Researcher: What is the target, and where does the binder sit?

Modeller: It is a bacterial DUF4258 domain-containing protein. The binder, a nanobody, is modelled against a strand rich in aromatic residues and the surrounding helices and loops. All structures and outcomes here are computed, and none is confirmed by experiment.

Researcher: The target sequence is MNLEQVQELVREGKYFYYTHALTEAKKDGVEPEDIIAVILTGEIIEEYPERKRLLIYGRMANNLPLHVVCDYSAESLVIIPTVYIPDRRLWVRFRIRKPLRGEGRK

The starting nanobody, numbered sequentially rather than by an antibody scheme, is QVQLQESGGGLVQAGGSLRLSCAASGSTISNYFMGWYRQAPGKEREFVAGISSDGSTYYADSVKGRFTISRDNDTVYLQMNSLKPEDTAVYYCAAAETYGNGLVGVPLYWGQGTQVTVSS

Structure prediction before any mutation:
């Protein structure tokens, strides 16, 4: 599944948050609307075809970066299992994963 | 307030079938996205199948063609055919609030789970 297909499903309201994603978003002051805006305006920065997942990067209205995992393992439904503000120690320009040198956000 | 109770789990040989039921009480579930999720030991909980308030059905690719979700009033069913050892998990029923436009779901109510074990 490509980015345009994911965005179209999201525009149609065919998406589903896992509770964990919203719990983590709330800790970082990220609202559900921020997550959707990033999916609709962002770019794919990693693909995980073995789990049928995409990692989308974008900027929120407050100019903070956001990473959104989109799961396309269910036909005609986008699942959002994970959302986080990327740690600059782990990502170059929040897009390119660095080799592990310390602890990631957990 | 919605209470969910799963039943129908058990031990079955590969290639066999089981039918899970989820009885809802406390409030009607007619306006909820109803779903089945599963969690195997050491793995994250994953979506299996769902049915929206308008009757549209959704399936994980790993179960499409083998599992069928349906609903009858305040009961949701999961017919599981051609079971494989990798289907072994605790299966949870969940009611998700619709949020925003269309089918936006967030699970608010969960059942206690029912064990499904598929032996080879």
């Amino acid at each position: 599944m490509n980015l345009e297909q994911v965005q179209e499903l999201v525009r149609e309201g065919k998406y589903f948050y896992y509770t964990h994603a919203l719990t983590e978003a709330k800790k970082d002051g990220v609202e559900p609307e921020d997550i959707i805006a990033v999916i609709l305006t962002g770019e794919i920065i990693e693909e995980y075809p073995e789990r049928k997942r995409l990692l989308i990067y974008g900027r929120m209205a407050n100019n903070l970066p956001l990473h959104v995992v989109c799961d396309y393992s269910a036909e005609s439904l986008v699942i959002i299992p994970t959302v986080y503000i990327p740690d600059r120690r782990l990502w170059v320009r929040f897009r390119i994963r660095k080799p592990l040198r310390g602890e990631g956000r957990k | 307030q919605v209470q969910l109770q799963e039943s129908g789990g058990g031990l079955v040989q590969a290639g066999g079938s089981l039918r899970l039921s989820c009885a809802a009480s406390g409030s009607t579930i007619s306006n909820y996205f109803m779903g089945w999720y599963r969690q195997a030991p050491g793995k994250e909980r994953e979506f299996v199948a769902g049915i929206s308030s308008d009757g549209s059905t959704y399936y994980a690719d790993s179960v499409k063609g083998r599992f069928t979700i349906s609903r009858d009033n305040d009961t949701v069913y999961l017919q599981m055919n051609s079971l494989k050892p990798e289907d072994t998990a605790v299966y949870y029923c969940a009611a998700a609030e619709t949020y925003g436009n269309g089918l936006v779901g967030v699970p608010l109510y969960w059942g206690q789970g029912t064990q499904v074990t598929v032996s080879s």

In the model, does p.Ala96His tighten or loosen the complex?

Modeller: It tightens it greatly, and this mutant becomes the baseline. Position 96, in the binder's CDR3 loop, rests against target Phe16 either way, but histidine's ring plausibly covers more of it than a methyl can. Binder Gly102 gains a backbone hydrogen bond to target Tyr15, while binder Phe47 loses one to target Tyr18.

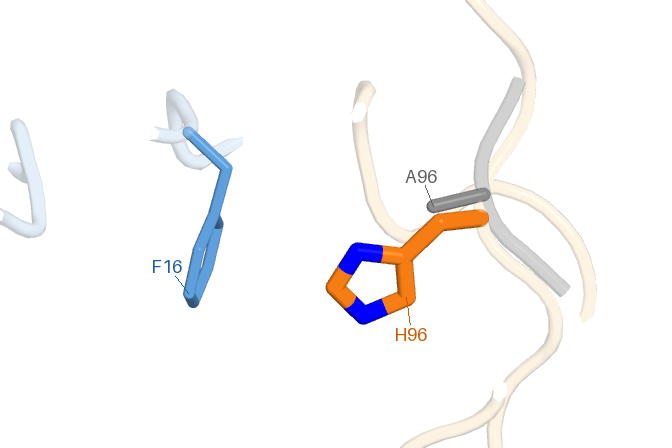
Close-up of p.Ala96His, with the old side chain gray, the new one orange and target Phe16 blue. In every panel, a dashed line is a polar contact in that particular model; some don't hold up in repeat predictions, and the text doesn't count them.

Researcher: Which direction does binding move with p.Gly102Phe + p.Pro107Tyr?

Modeller: Sharply downward, as predicted. In CDR3, Gly102 bonds to target Tyr15, and Pro107 meets target Phe16 and Thr19. The mutant has no reliable placement, so crowding by either new ring is only a guess.

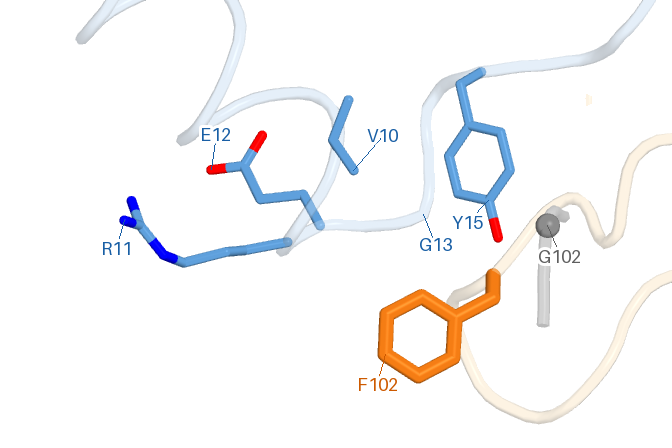
Close-up of p.Gly102Phe with target Glu12, Gly13 and Tyr15.

Researcher: What happens to binding with p.Tyr58Trp + p.Gly102Asn?

Modeller: Predicted binding gets much weaker. The changes enlarge a CDR2 ring lying against target Leu77 and replace the flexible glycine bonded to target Tyr15. The model cannot settle on a complex, leaving the cause open.

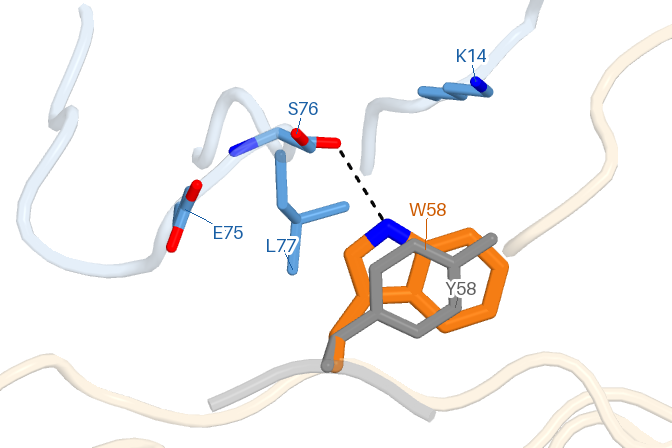
Close-up of p.Tyr58Trp with target Glu75, Ser76 and Leu77.

Researcher: How would p.Thr98Tyr change engagement with the target?

Modeller: It leaves modelled engagement about the same, so the baseline stays. Neither residue at this CDR3 position keeps a steady hold on the target, which probably explains why the ring adds nothing.

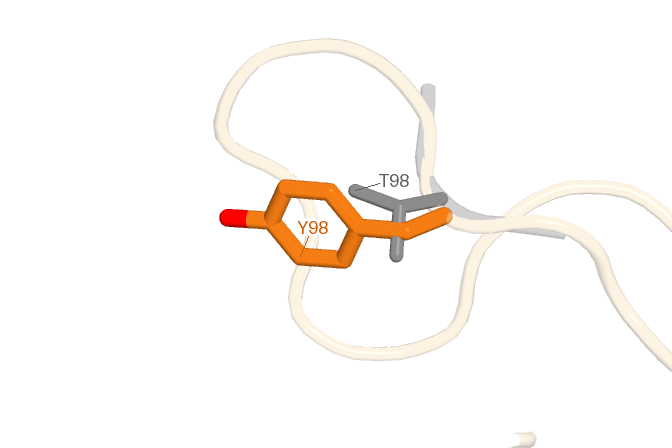
Close-up of p.Thr98Tyr, with no target residue near enough to draw.

Researcher: Does p.Tyr58Phe + p.Gly105Ser make the binder stickier?

Modeller: No, it is predicted to be far less sticky. Binder Tyr58 leans on target Leu77, while CDR3's Gly105 grazes target Tyr15, Phe16 and Tyr17. Serine might restrict the backbone there, but the mutant's placement is too uncertain to tell.

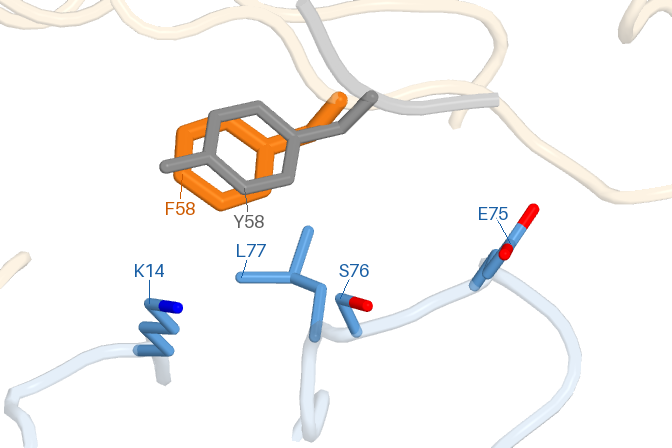
Close-up of p.Tyr58Phe with target Glu75, Ser76 and Leu77.

Researcher: Does p.His96Asp + p.Asn101Asp tighten or loosen the modelled complex?

Modeller: It loosens it greatly, leaving no trustworthy arrangement. Binder His96 sits against target Phe16, and CDR3's Asn101 skims target Gly13 and Tyr15. Burying a carboxylate beside an aromatic face could be costly, though neither change is isolated.

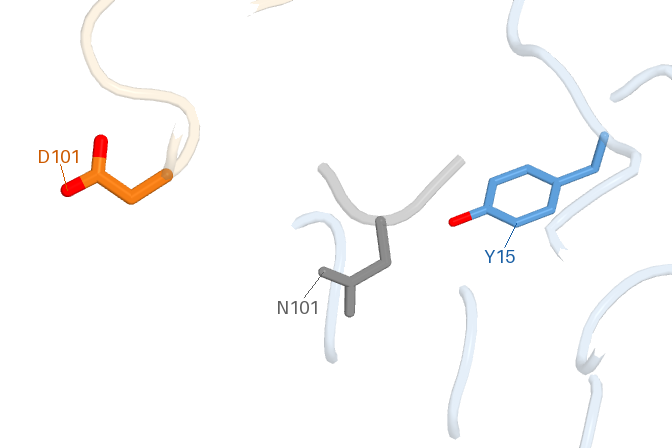
Close-up of p.Asn101Asp with target Tyr15, the mutant laid onto the earlier design's pose.

Researcher: Which way does binding move with p.Gly102Tyr + p.Leu103Phe?

Modeller: Downward in the prediction. Binder position 102 loses its bond to target Tyr15. Next door, Phe103 touches target Gly13 and Lys14 but lacks leucine's backbone hydrogen bond with Gly13. The added bulk seems a poor trade for those bonds.

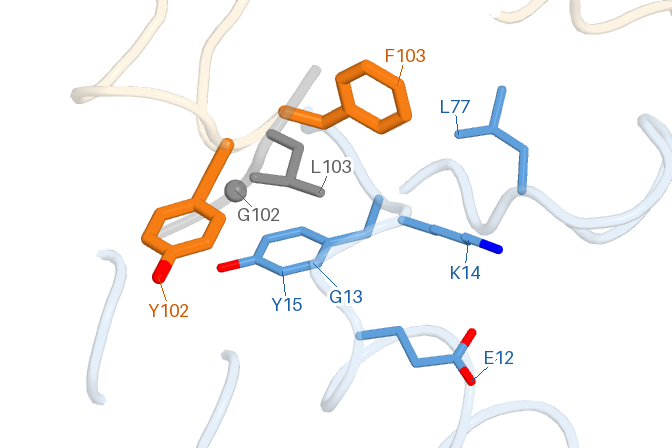
Close-up of p.Gly102Tyr + p.Leu103Phe with target Gly13, Lys14 and Tyr15.

Researcher: What happens if we go with p.Tyr59Arg + p.Gly105His?

Modeller: Predicted binding improves, and both changes enter the baseline. Where glycine only brushed the strand, binder His105 lies against target Phe16 and hydrogen-bonds to the backbones of target Tyr15 and Tyr17. In CDR2, Arg59 gives up tyrosine's backbone bond with target Glu75. The strand contacts may outweigh that loss, but neither change can be credited alone.

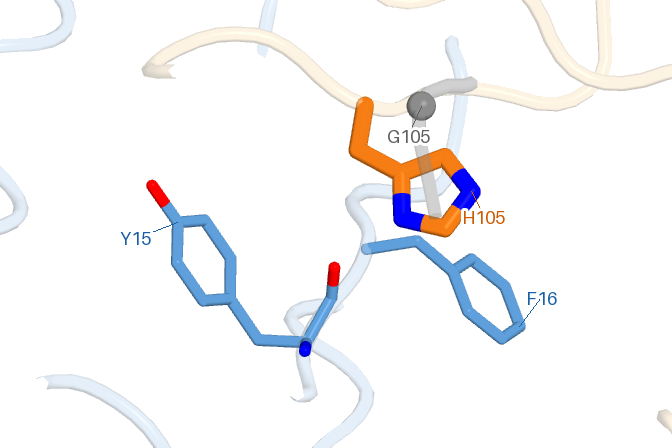
Close-up of p.Gly105His with target Tyr15 and Phe16.

Researcher: How would p.Tyr58Arg + p.His105Tyr change engagement?

Modeller: It weakens computed engagement severely. The changes replace the binder's ring against target Ser76 and Leu77 with a flexible, charged chain, and enlarge the residue beside target Phe16. Without a dependable structure, the new contacts are unknown.

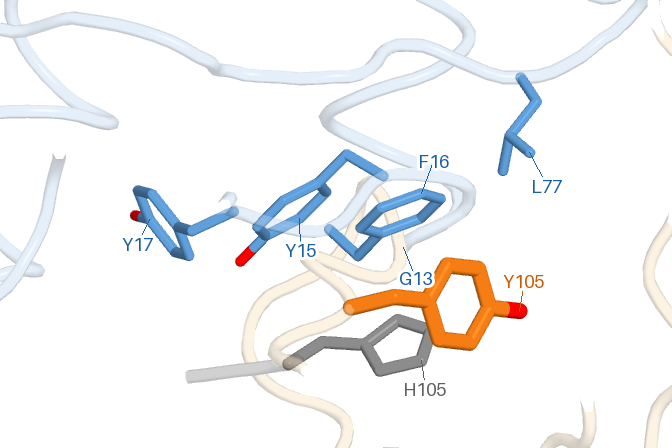
Close-up of p.His105Tyr with target Tyr15, Phe16 and Tyr17, the mutant laid onto the earlier design's pose.

Researcher: Does p.Val104Tyr + p.His105Gly make the binder stickier?

Modeller: Yes, stickier in the model, and this is the new baseline. In CDR3, Val104 touched target Pro32, whereas Tyr104 spreads across target Lys14, Tyr15, Phe16 and Leu77. The restored Gly105 keeps the backbone bond with target Tyr17. One reading is that tyrosine takes over covering target Phe16 while glycine leaves it room.

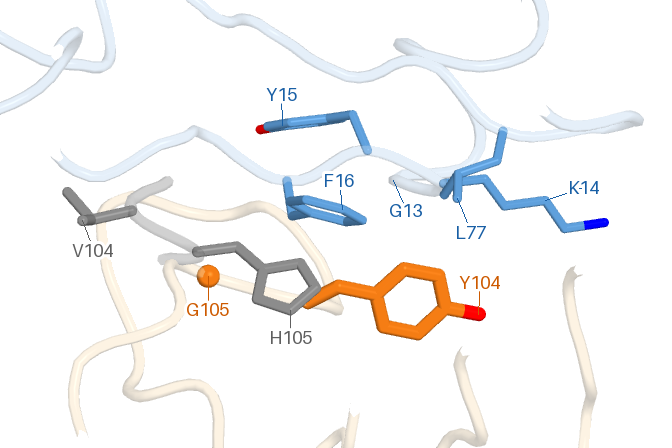
Close-up of p.Val104Tyr + p.His105Gly with target Lys14, Tyr15, Phe16 and Leu77, the old binder laid onto the new pose.

Researcher: In the model, does p.Pro107Ser tighten or loosen the complex?

Modeller: It loosens it greatly. Serine keeps the binder's backbone bond to target Thr19 and even adds one with target Tyr17, so the contacts don't explain this. Perhaps proline's ring holds CDR3 in a shape that fits.

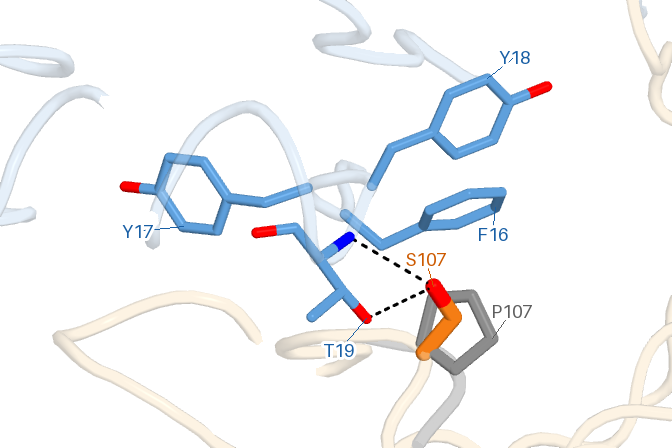
Close-up of p.Pro107Ser with target Phe16, Tyr17, Tyr18 and Thr19.

Researcher: Which direction does binding take with p.Gly105Met?

Modeller: Predicted binding moves downward. Methionine retains the bond with target Tyr17 and reaches target Phe16, but binder Phe33 and Tyr37 both lose contact with that ring. It seems to displace existing packing.

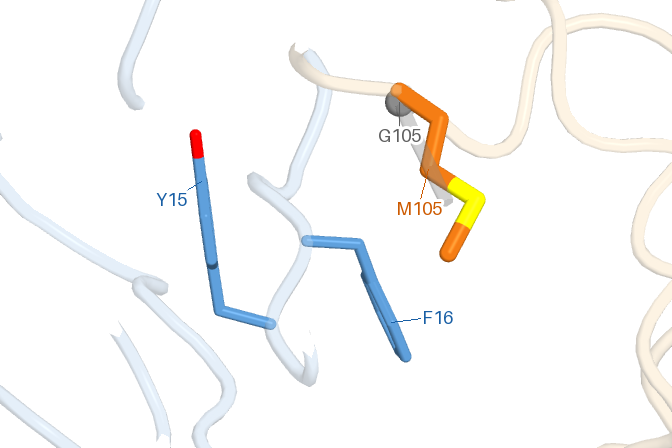
Close-up of p.Gly105Met with target Tyr15 and Phe16.

Researcher: What happens to binding with p.Tyr58Leu + p.Leu103His?

Modeller: It is expected to get much weaker. Binder Leu58 still meets target Leu77 but misses Ser76. Binder His103 trades the backbone bond and packing with target Gly13 for a hydrogen bond and packing with target Tyr15. Binder Tyr37 also leaves target Phe16, suggesting a wider disturbance from either change.

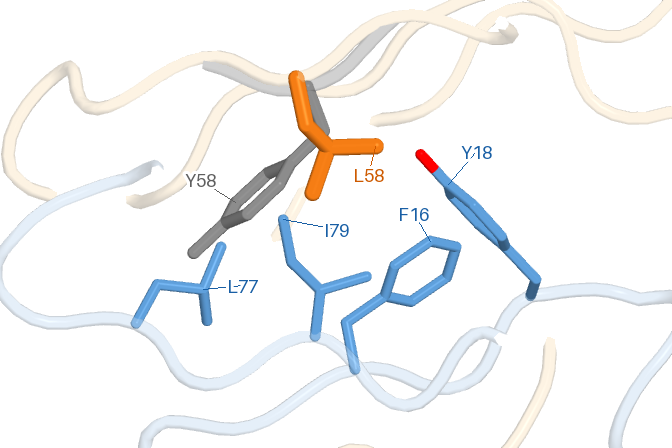
Close-up of p.Tyr58Leu with target Phe16, Tyr18, Leu77 and Ile79, the old binder laid onto the new pose.

Researcher: How would p.Tyr104Asn + p.Leu108Met alter engagement?

Modeller: It weakens predicted engagement. Binder Asn104 still touches target Tyr15 and Phe16 but no longer Lys14 or Leu77. CDR3 position 108 loses its faint contact with target Thr19. Asparagine's shorter reach is a plausible cause, though not an isolated one.

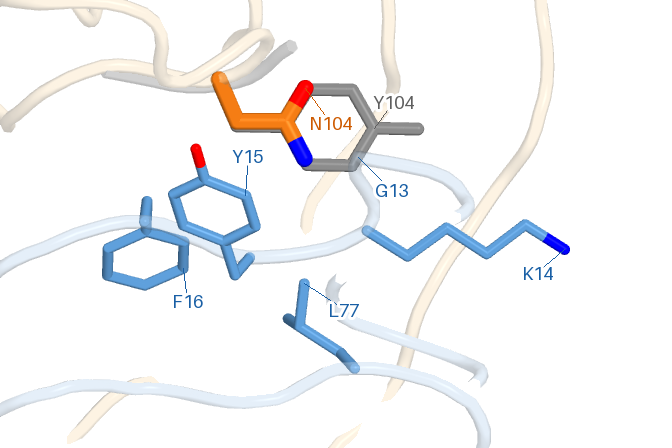
Close-up of p.Tyr104Asn with target Lys14, Tyr15, Phe16 and Leu77.

Researcher: Is the binder stickier with p.Gly105Ala + p.Val106Ser?

Modeller: No, far less sticky in the prediction. CDR3's Val106 nestles among target Tyr17, Thr19 and Leu22, while serine reaches only Thr19. Binder Ala105 loses the backbone bond with target Tyr17. Both the lost hydrophobic packing and the lost bond may contribute.

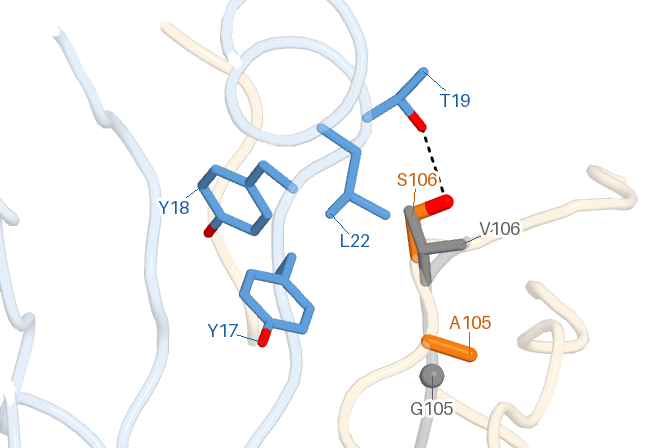
Close-up of p.Gly105Ala + p.Val106Ser with target Tyr17, Thr19 and Leu22.

Researcher: Does p.Tyr58Phe + p.Leu103Ala tighten or loosen the complex?

Modeller: Neither; the modelled complex is about as tight, and the baseline stays. Binder Phe58 covers target Ser76 and Leu77 as tyrosine does, so the hydroxyl looks dispensable. Binder Ala103 still touches target Gly13 without the backbone bond. This hints that serine was the difficulty in p.Tyr58Phe + p.Gly105Ser, although the baseline differed.

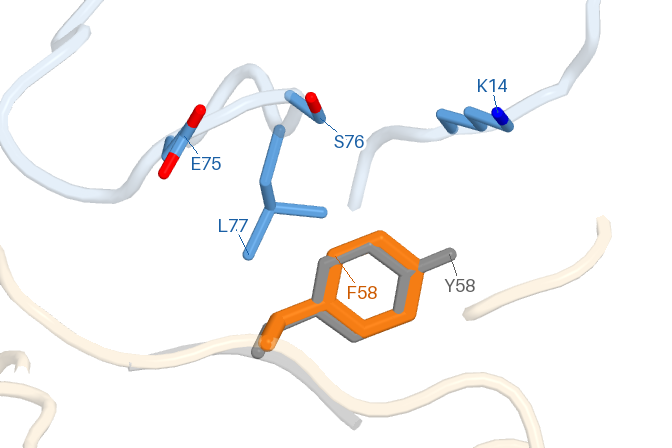
Close-up of p.Tyr58Phe with target Lys14, Ser76 and Leu77.

Researcher: Where does binding move with p.Tyr58Leu + p.Tyr104Thr?

Modeller: Steeply downward, by the prediction. Both binder tyrosines touch target Leu77, and Tyr104 also covers the aromatic strand. Smaller side chains may leave that surface exposed, but no credible complex emerges to confirm it.

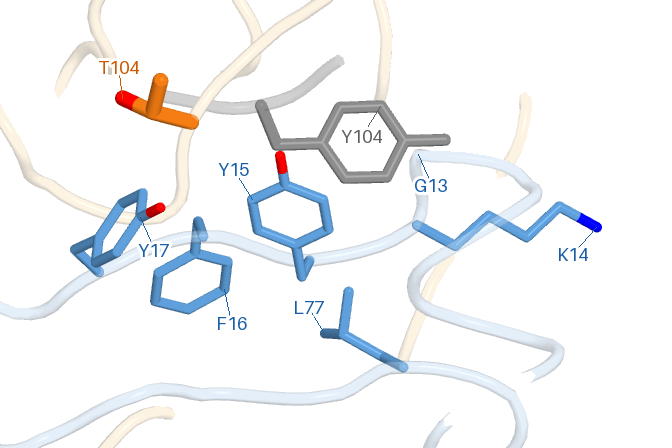
Close-up of p.Tyr104Thr with target Tyr15, Phe16 and Leu77, the mutant laid onto the earlier design's pose.

Researcher: What happens if we go with p.Leu103Gln + p.Gly105Phe?

Modeller: Computed binding gets weaker. Binder Gln103 loses leucine's hold on target Gly13. Binder Phe105 keeps the bond with target Tyr17 and reaches target Leu22 and Pro32, yet binder Phe33 and Tyr99 come away from target Phe16 and Tyr17, respectively. The new ring may compete with existing contacts.

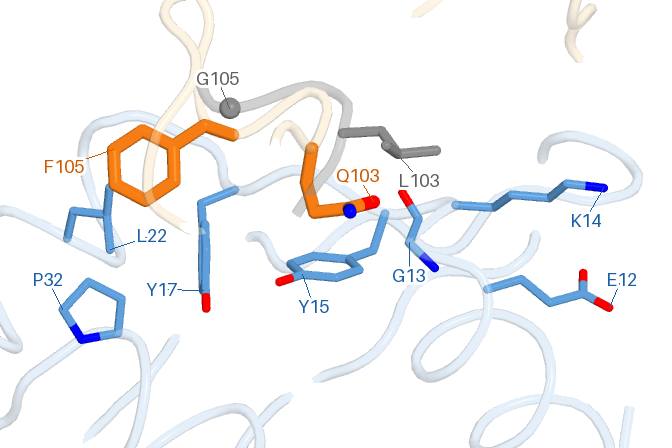
Close-up of p.Leu103Gln + p.Gly105Phe with target Gly13, Tyr17, Leu22 and Pro32.

Researcher: How would p.Val106Ala change engagement?

Modeller: It greatly weakens predicted engagement. Alanine keeps target Thr19 but loses Tyr17 and Leu22, and binder Tyr104 slips off target Lys14 and Tyr15. This single change suggests that valine's branched side chain both fills a hydrophobic patch and steadies the loop.

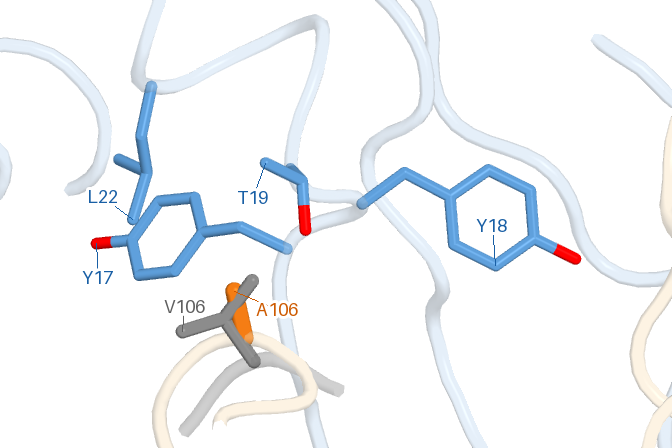
Close-up of p.Val106Ala with target Tyr17, Thr19 and Leu22.

Researcher: Which design comes out best overall?

Modeller: The one carrying p.Tyr59Arg + p.Ala96His + p.Val104Tyr, with position 105 back at glycine. Its interface is confidently modelled, and it is predicted to bind far better than the start.

Its sequence is QVQLQESGGGLVQAGGSLRLSCAASGSTISNYFMGWYRQAPGKEREFVAGISSDGSTYRADSVKGRFTISRDNDTVYLQMNSLKPEDTAVYYCAAHETYGNGLYGVPLYWGQGTQVTVSS

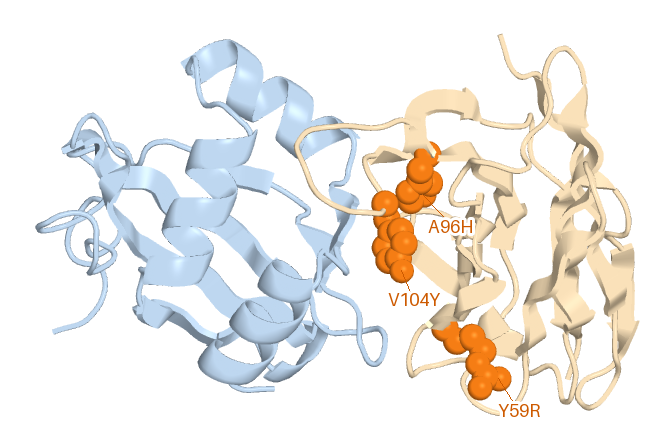
The whole final complex, with the target pale blue, the binder pale orange and side chains differing from the start as orange spheres.

Researcher: So what does this target want from a binder?

Modeller: The predictions favor rings gathered around target Phe16, supplied by binder Phe33, Tyr37, Phe47, His96 and Tyr104. Among those, only His96 has its benefit isolated. They also favor a CDR3 that follows the target strand, with Gly105 bonding to target Tyr17, a branched hydrophobic Val106 against target Tyr17 and Leu22, and a rigid Pro107. At binder position 58, tyrosine or phenylalanine appears to suit target Ser76 and Leu77. Binder Glu44, Asp61 and Lys64 form salt bridges with target Arg51, Lys52 and Glu75, respectively, though no mutant tests them directly.

The predictions argue against shrinking binder Val106 or swapping Pro107 for serine. Less directly, because the changes come in pairs, they disfavor replacing Gly102, shrinking Tyr104, or putting leucine, arginine or tryptophan at 58. Histidine at 105 features in an improvement alongside Val104, but with Tyr104 present, every mutant replacing Gly105 fares worse. There, the predictions favor keeping glycine and preserving the packing around it.